# Designing a minibinder against a HicA family toxin

A tyrosine sits on one of this target's helices, offering both an aromatic ring to lean against and a hydroxyl for hydrogen bonding. Nearby are a short stretch of strand and a loop bearing a leucine and a glutamate. The target is a HicA family toxin from a type II toxin-antitoxin system in Myxococcota.

Target sequence: MTKKAKLLASIRNNPKDVRFDELVTVLEAVGFVRVRQSGSHAIYQHANHPLELVNLQATKDGKAKPYQVSQVIAVLDRCKLEL

Starting binder, 94 residues long: DKEFAREMKEAMLRTIKNMRNYGLDGARENYPIFMLLIDILEKRGGGISKEFDDLLAELRKAAESKDFGDEDYYDKLEKLVKKAMDAYFKAASQ

Modelled complex:
Amino acid sequence: MTKKAKLLASIRNNPKDVRFDELVTVLEAVGFVRVRQSGSHAIYQHANHPLELVNLQATKDGKAKPYQVSQVIAVLDRCKLEL
Amino acid sequence: DKEFAREMKEAMLRTIKNMRNYGLDGARENYPIFMLLIDILEKRGGGISKEFDDLLAELRKAAESKDFGDEDYYDKLEKLVKKAMDAYFKAASQ
């Protein structure tokens, strides 16, 4: 199991204790690329799933909000993206 | 084009659900996604039929009201998405 696969597994196991940069790391690791940036908001798109857009707003405390984690997990599952 | 129509309809309806169900922060976070989907749809399908073009313009106008706390706002968006994508599918199937 790779370092990033272990990170994703950790996020799934404890979704309430996730750092924002960890969430972005996993999102990028499965192939999402930042396609738009507006202040603290970044929109991510995957070439093989171009309509599965994810917007993440950076947090002041560096902790991902529960709905951000939930949305990322849901998009990974819907797209069947693995590490 | 039939695959695109189905996928776009699903993506738009899911984004509306996310705007509705995750409080004001969720609405604000998902609104730019919804507007980008409208832009993609216009780029791909603009001019395919007058019916579609009119419905897409109405959908964009309705979305821009940003009445995130109003259930009628979301109901209207869902109705317009369904109508616009039905019009798109009909035109693309000819």

Every complex here is a model, and every binding outcome is predicted from those models rather than measured.

The binder meets the site with its first two helices. Each mutant is built on, and compared with, the best design so far, which we call the template. Mutations are always in the binder.

1. What happens when Y22N and L36W are combined? Predicted binding is weaker. The binder's asparagine still rests against the target's Y67, as the tyrosine did. The tryptophan keeps the target's R36 and L53 and reaches V35, but loses I43. A bulky ring may fit these strands poorly, though either mutation could be responsible.

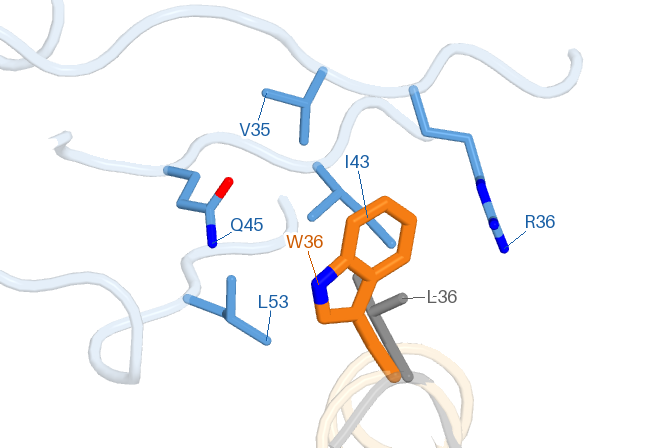
L36W near the target's V35, R36, I43 and L53, with the old side chain in gray, the new one in orange and target residues in blue. Each close-up shows one of several predicted models, with close polar atoms joined by dashes; the description keeps to bonds found in a majority of the models.

2. How does the pair F4Y and R14K fare? Predicted affinity is lower. On helix 1, the new tyrosine only grazes the target's L51, where phenylalanine sat snugly. Lysine keeps the salt bridge to the target's E52 but no longer lies against R78. Elsewhere, the binder's I40 leaves L51, while its D39 gains a salt bridge to the target's R36.

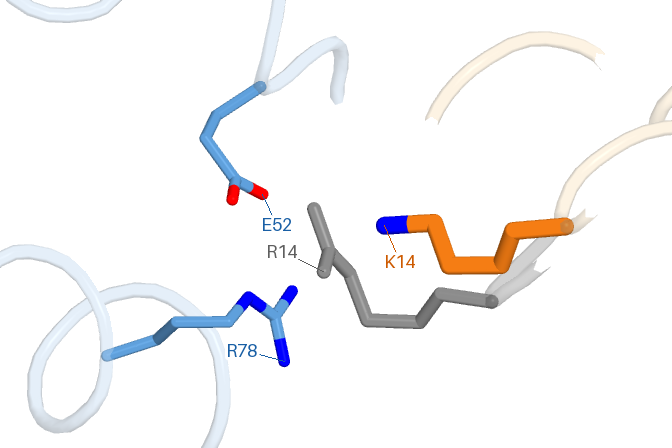
R14K beside the target's E52 and R78.

3. What does R14G do? Predicted binding is much weaker. Glycine has no side chain to pair with the target's E52 or rest against R78, and it tends to loosen helices. The binder's D25 also loses its salt bridge to the target's K65.

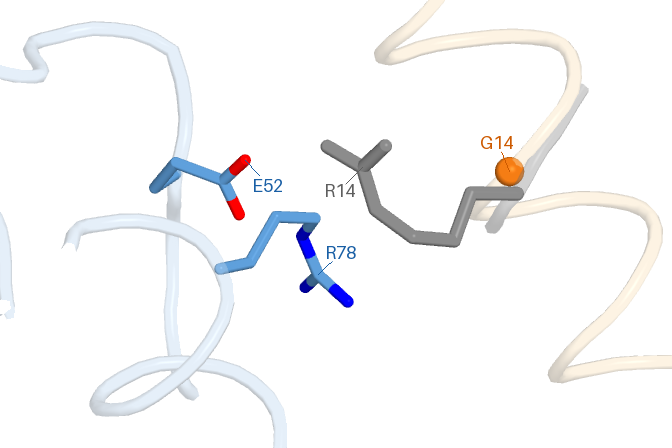
R14G with the target's E52 and R78.

4. What about E7A together with N30K? This mutant is expected to be a weaker binder. Position 7 only brushes the target's L51 either way, and the lysine on helix 2 gains a hydrogen bond to the target's Q71. However, the binder's Y22 comes away from Y67 and its D25 loses the salt bridge to K65, which may outweigh the gain.

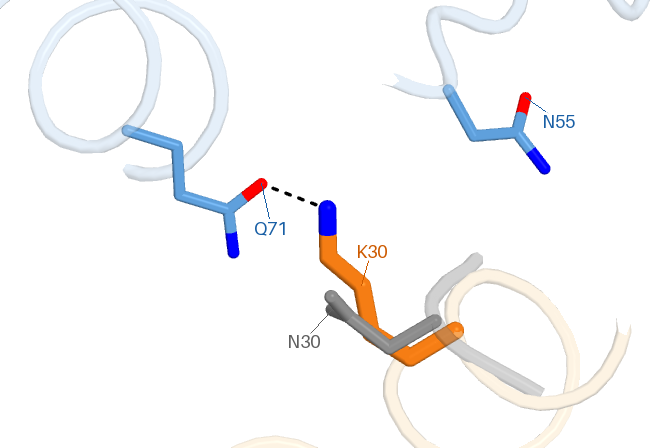
N30K near the target's N55 and Q71.

5. How does R14Q compare with the template? Predicted affinity is lower. Neutral glutamine stays against the target's R78 without putting a positive charge beside it, but gives up the salt bridge to E52. That bridge appears to be worth more than relief from the repulsion.

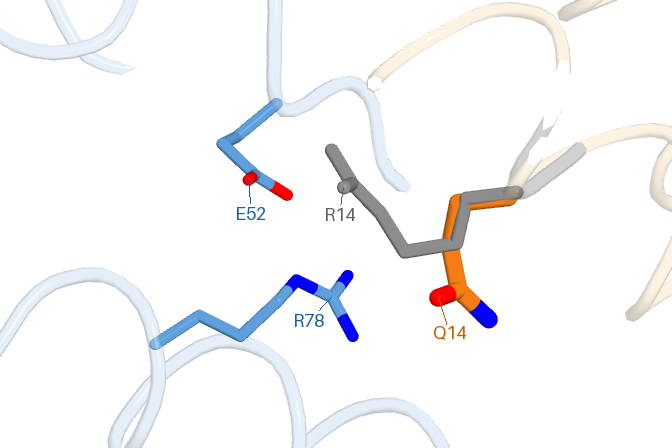
R14Q alongside the target's E52 and R78.

6. And an aromatic ring in the same spot, R14F? Predicted binding is sharply reduced. Phenylalanine also lies against the target's R78 and cannot pair with E52. A greasy ring probably suits this charged patch poorly, although the contacts alone don't explain why it fares worse than glutamine.

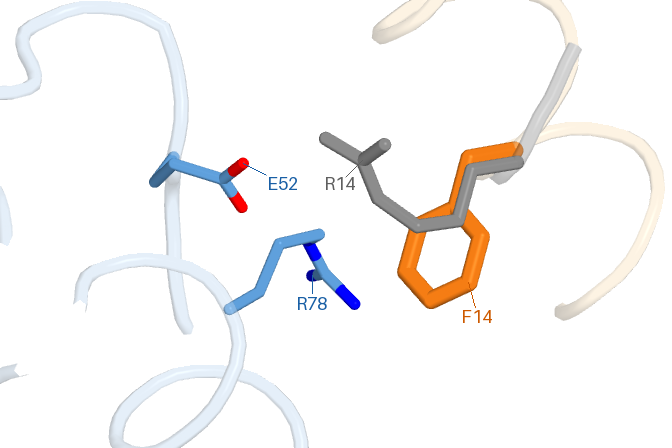
R14F and the target's E52 and R78.

7. What comes of pairing R14M with Y22N? Predicted binding is weaker. Methionine finds no lasting contact with the target, and asparagine now only skims its Y67. The binder's F4 also slips off L51 and its D25 parts from K65, so the losses span the interface and can't be assigned to one mutation.

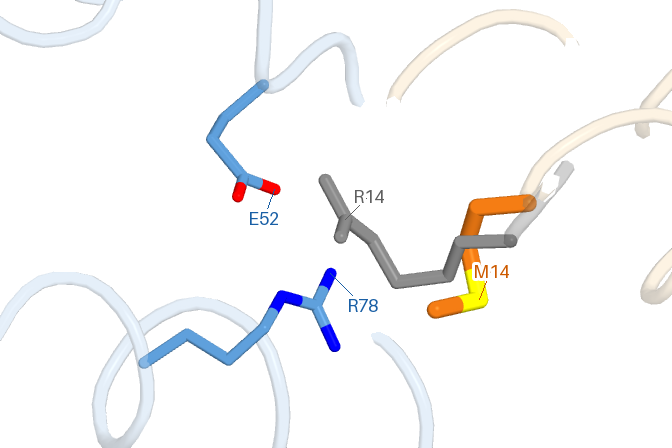
R14M in relation to the target's E52 and R78.

8. What is the effect of F4V? Predicted affinity is lower. The phenylalanine near the start of helix 1 covers the target's L51, and valine hardly reaches it. Since tyrosine also made little contact from here, the fit seems to depend on more than size.

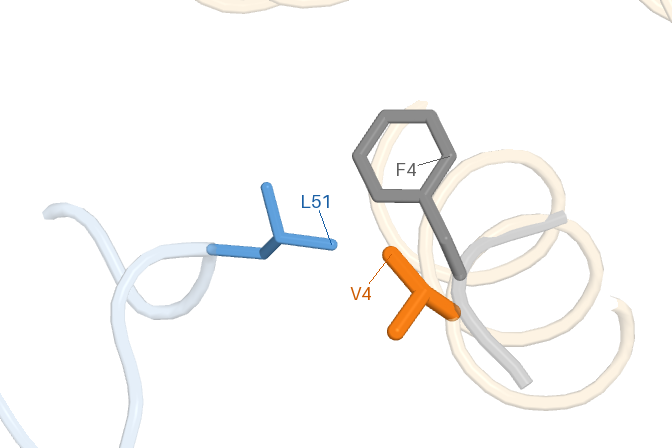
F4V next to the target's L51.

9. What does I33V, on helix 2, do? Predicted binding is improved, and this mutant becomes the template. Valine, one carbon smaller, keeps the target's L53 and N55 but lets go of V54. Meanwhile, the binder's Y22 settles against Q71 and its E29 against L56 and Q57. The smaller side chain may let the helices seat more closely.

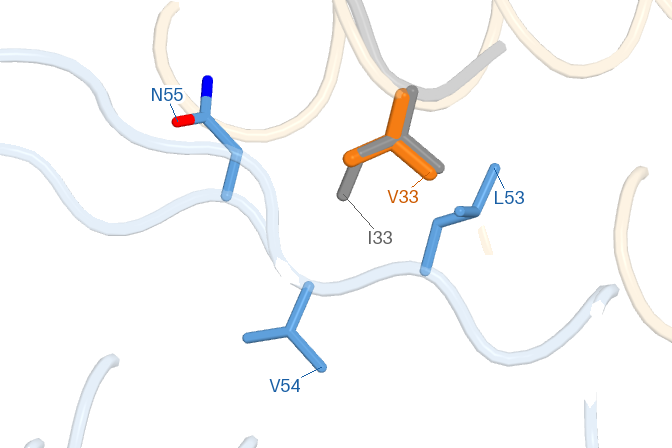
I33V facing the target's L53, V54 and N55.

10. How does E29N perform? Predicted affinity is higher, so it joins I33V in the template. The glutamate lay along the target's N55, L56, Q57 and Y67. Asparagine gives up that packing but still hydrogen-bonds to Q57, Y67, Q68 and, through the backbone, N55, and it adds a bond to H41. The binder's D25 also gains a hydrogen bond to Y67. A short amide, able to both donate and accept, seems well matched to this polar pocket.

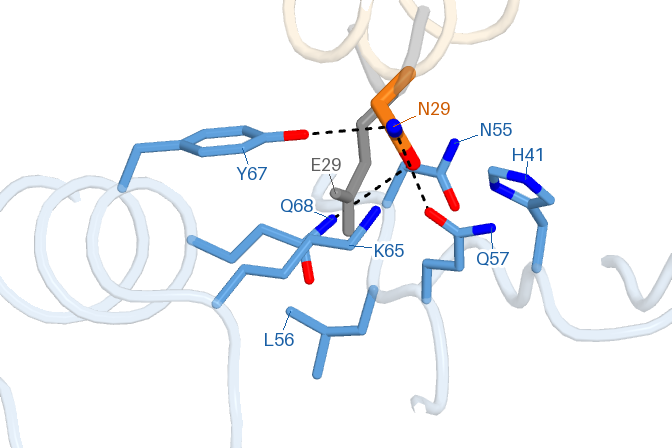
E29N among the target's H41, N55, Q57, Y67 and Q68.

11. What happens with D25L? Predicted binding is reduced. The aspartate on helix 2 forms a salt bridge with the target's K65 and both touches and hydrogen-bonds to Y67. Leucine can make neither polar interaction and keeps only a glancing contact with Y67.

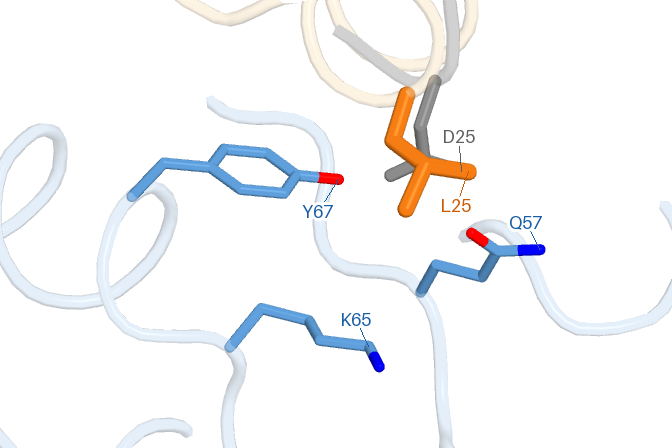
D25L near the target's K65 and Y67.

12. What do E7D and M8Q do together? Predicted binding is essentially unchanged, and the template stays as it is. Position 7 remains at the fringe of the target's L51, and glutamine rests against that leucine as methionine did. The binder's V33 loses contact with N55, with no evident net cost.

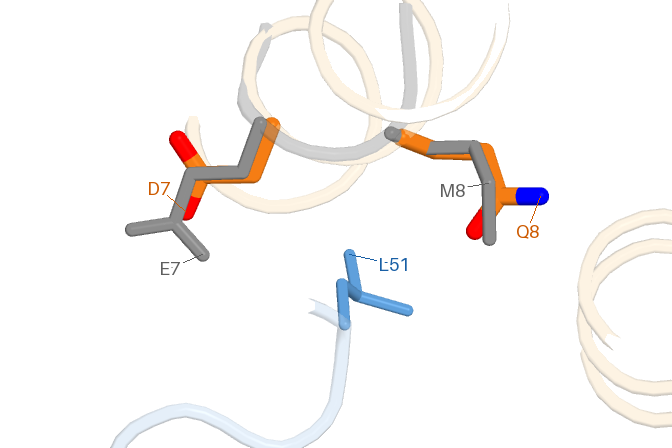
E7D and M8Q beside the target's L51.

13. How about R14L with L37N? Predicted affinity is far lower. Leucine at 14 loses the target's E52 and scarcely meets R78. Asparagine at 37 leaves the target's L51 and only brushes L53, and the binder's I40 leaves L51 too. A salt bridge and hydrophobic contacts go at once, and both losses plausibly contribute.

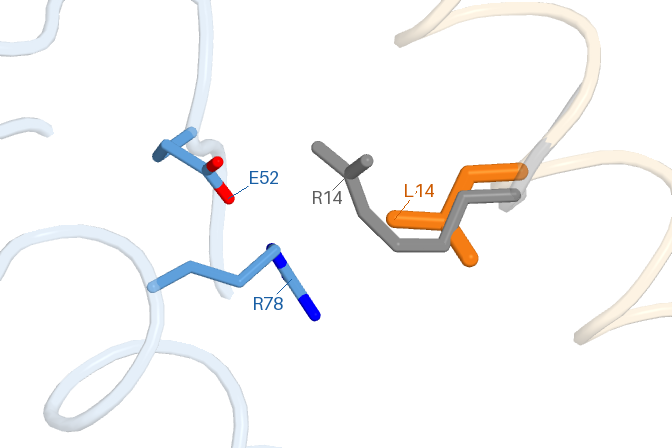
R14L with the target's E52 and R78.

14. What does G69K, in a binder loop, do? Predicted binding stays about the same, and the mutation is not kept. Neither residue makes lasting contact with the target. A hydrogen bond that the template's N30 makes to the target's Q71 disappears, apparently with little effect.

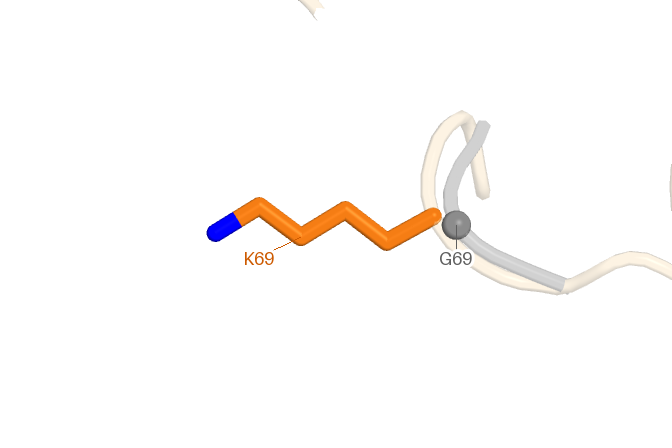
G69K, with no target residue close enough to be drawn.

15. What follows from N18S plus N29Y? This mutant is expected to be a far weaker binder. Serine, like the asparagine before it, only grazes the target's Q71. Tyrosine at 29 bonds to N55 through backbone atoms, but trades the hydrogen bonds to H41, Q57, Y67 and Q68 for plain packing. The binder's Y22 and D25 also stop resting against Y67. Crowding of the pocket is the likely cause, though N29Y is not tested alone.

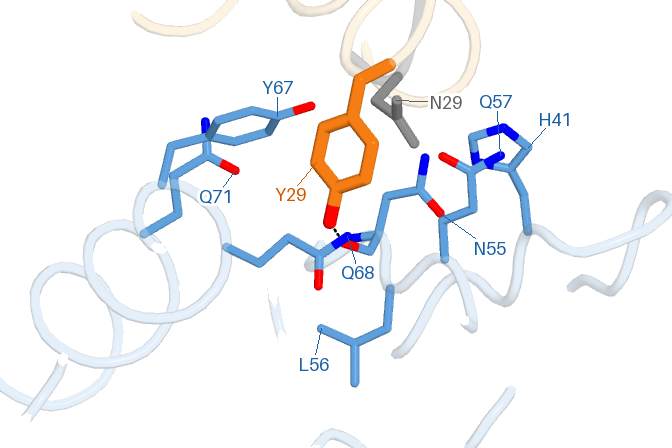
N29Y among the target's H41, N55, Q57, Y67 and Q68.

16. How do N18Y and L36M fare as a pair? Predicted binding is stronger, and both enter the template. Tyrosine on helix 1 lies against the target's Q71, which asparagine hardly reached. Flexible methionine keeps the target's I43 and L53 and adds its R36, which the template's leucine no longer contacts. Either added contact, or both, could account for the gain.

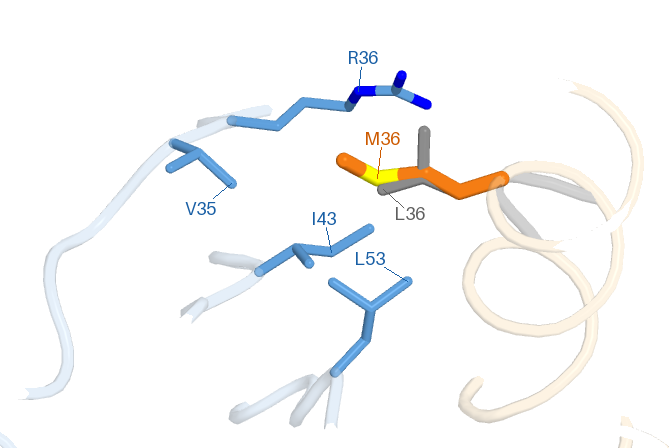
L36M near the target's R36, I43 and L53.

17. What is the result of D25E? Predicted affinity is lower. The longer acid keeps the salt bridge to the target's K65 and lies against that lysine, but loses its hydrogen bonds and packing with Y67. The binder's N29 gains packing with H41 and Y67 while losing its bond to Q68. As with leucine, losing the hold on Y67 seems costly, even when the charge is preserved.

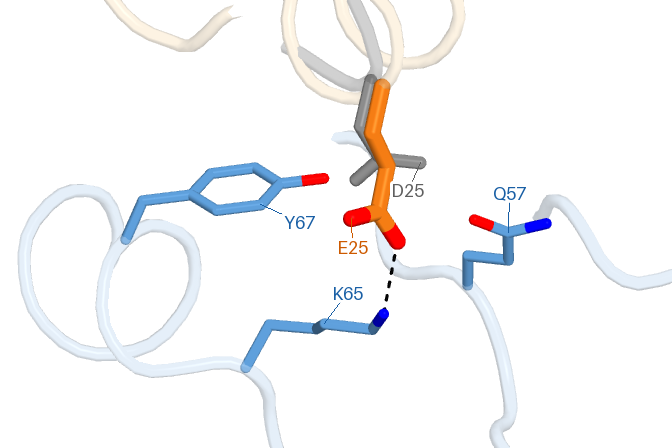
D25E beside the target's K65 and Y67.

The best design overall is mutant 16, which carries N18Y, E29N, I33V and L36M. Its interface is modeled with confidence, and its predicted binding is far stronger than that of the starting design.

Final sequence: DKEFAREMKEAMLRTIKYMRNYGLDGARNNYPVFMMLIDILEKRGGGISKEFDDLLAELRKAAESKDFGDEDYYDKLEKLVKKAMDAYFKAASQ

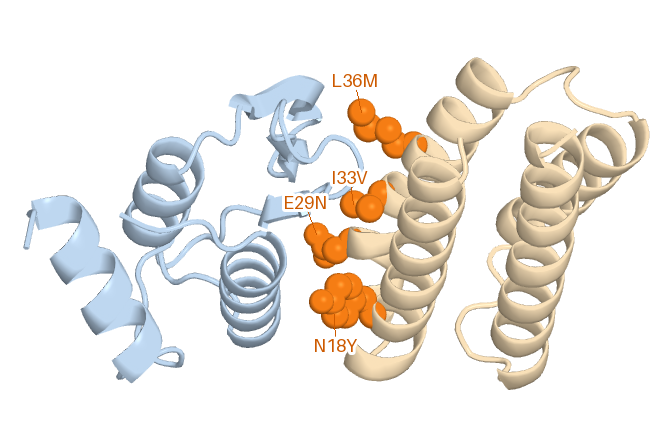
The final complex, with the target in pale blue, the binder in pale orange and the side chains that differ from the start as orange spheres.

So what does this target want from a binder? Around its Y67, the predictions favor short polar side chains: asparagine at binder position 29 for the pocket lined by H41, N55, Q57 and Q68, and aspartate at 25 to hold both K65 and Y67. The binder's Y22 leans on Y67, and tyrosine at 18 covers Q71. At 14 they favor arginine, which pairs with the target's E52 while lying against R78; every mutant replacing it has lower predicted affinity.

Over the target's L51, L53 and I43, the predictions favor well-fitted hydrophobic residues: the binder's F4, L37 and I40, a small valine at 33, and methionine at 36, whose gain is seen only alongside N18Y. Binder positions 7, 8 and 69 look tolerant of the changes in mutants 12 and 14. The predictions argue against removing the charge at 14, lengthening or neutralizing the acid at 25, and shrinking F4. On the evidence of paired mutations only, they also disfavor big rings at 29 or 36 and asparagine at 22 or 37.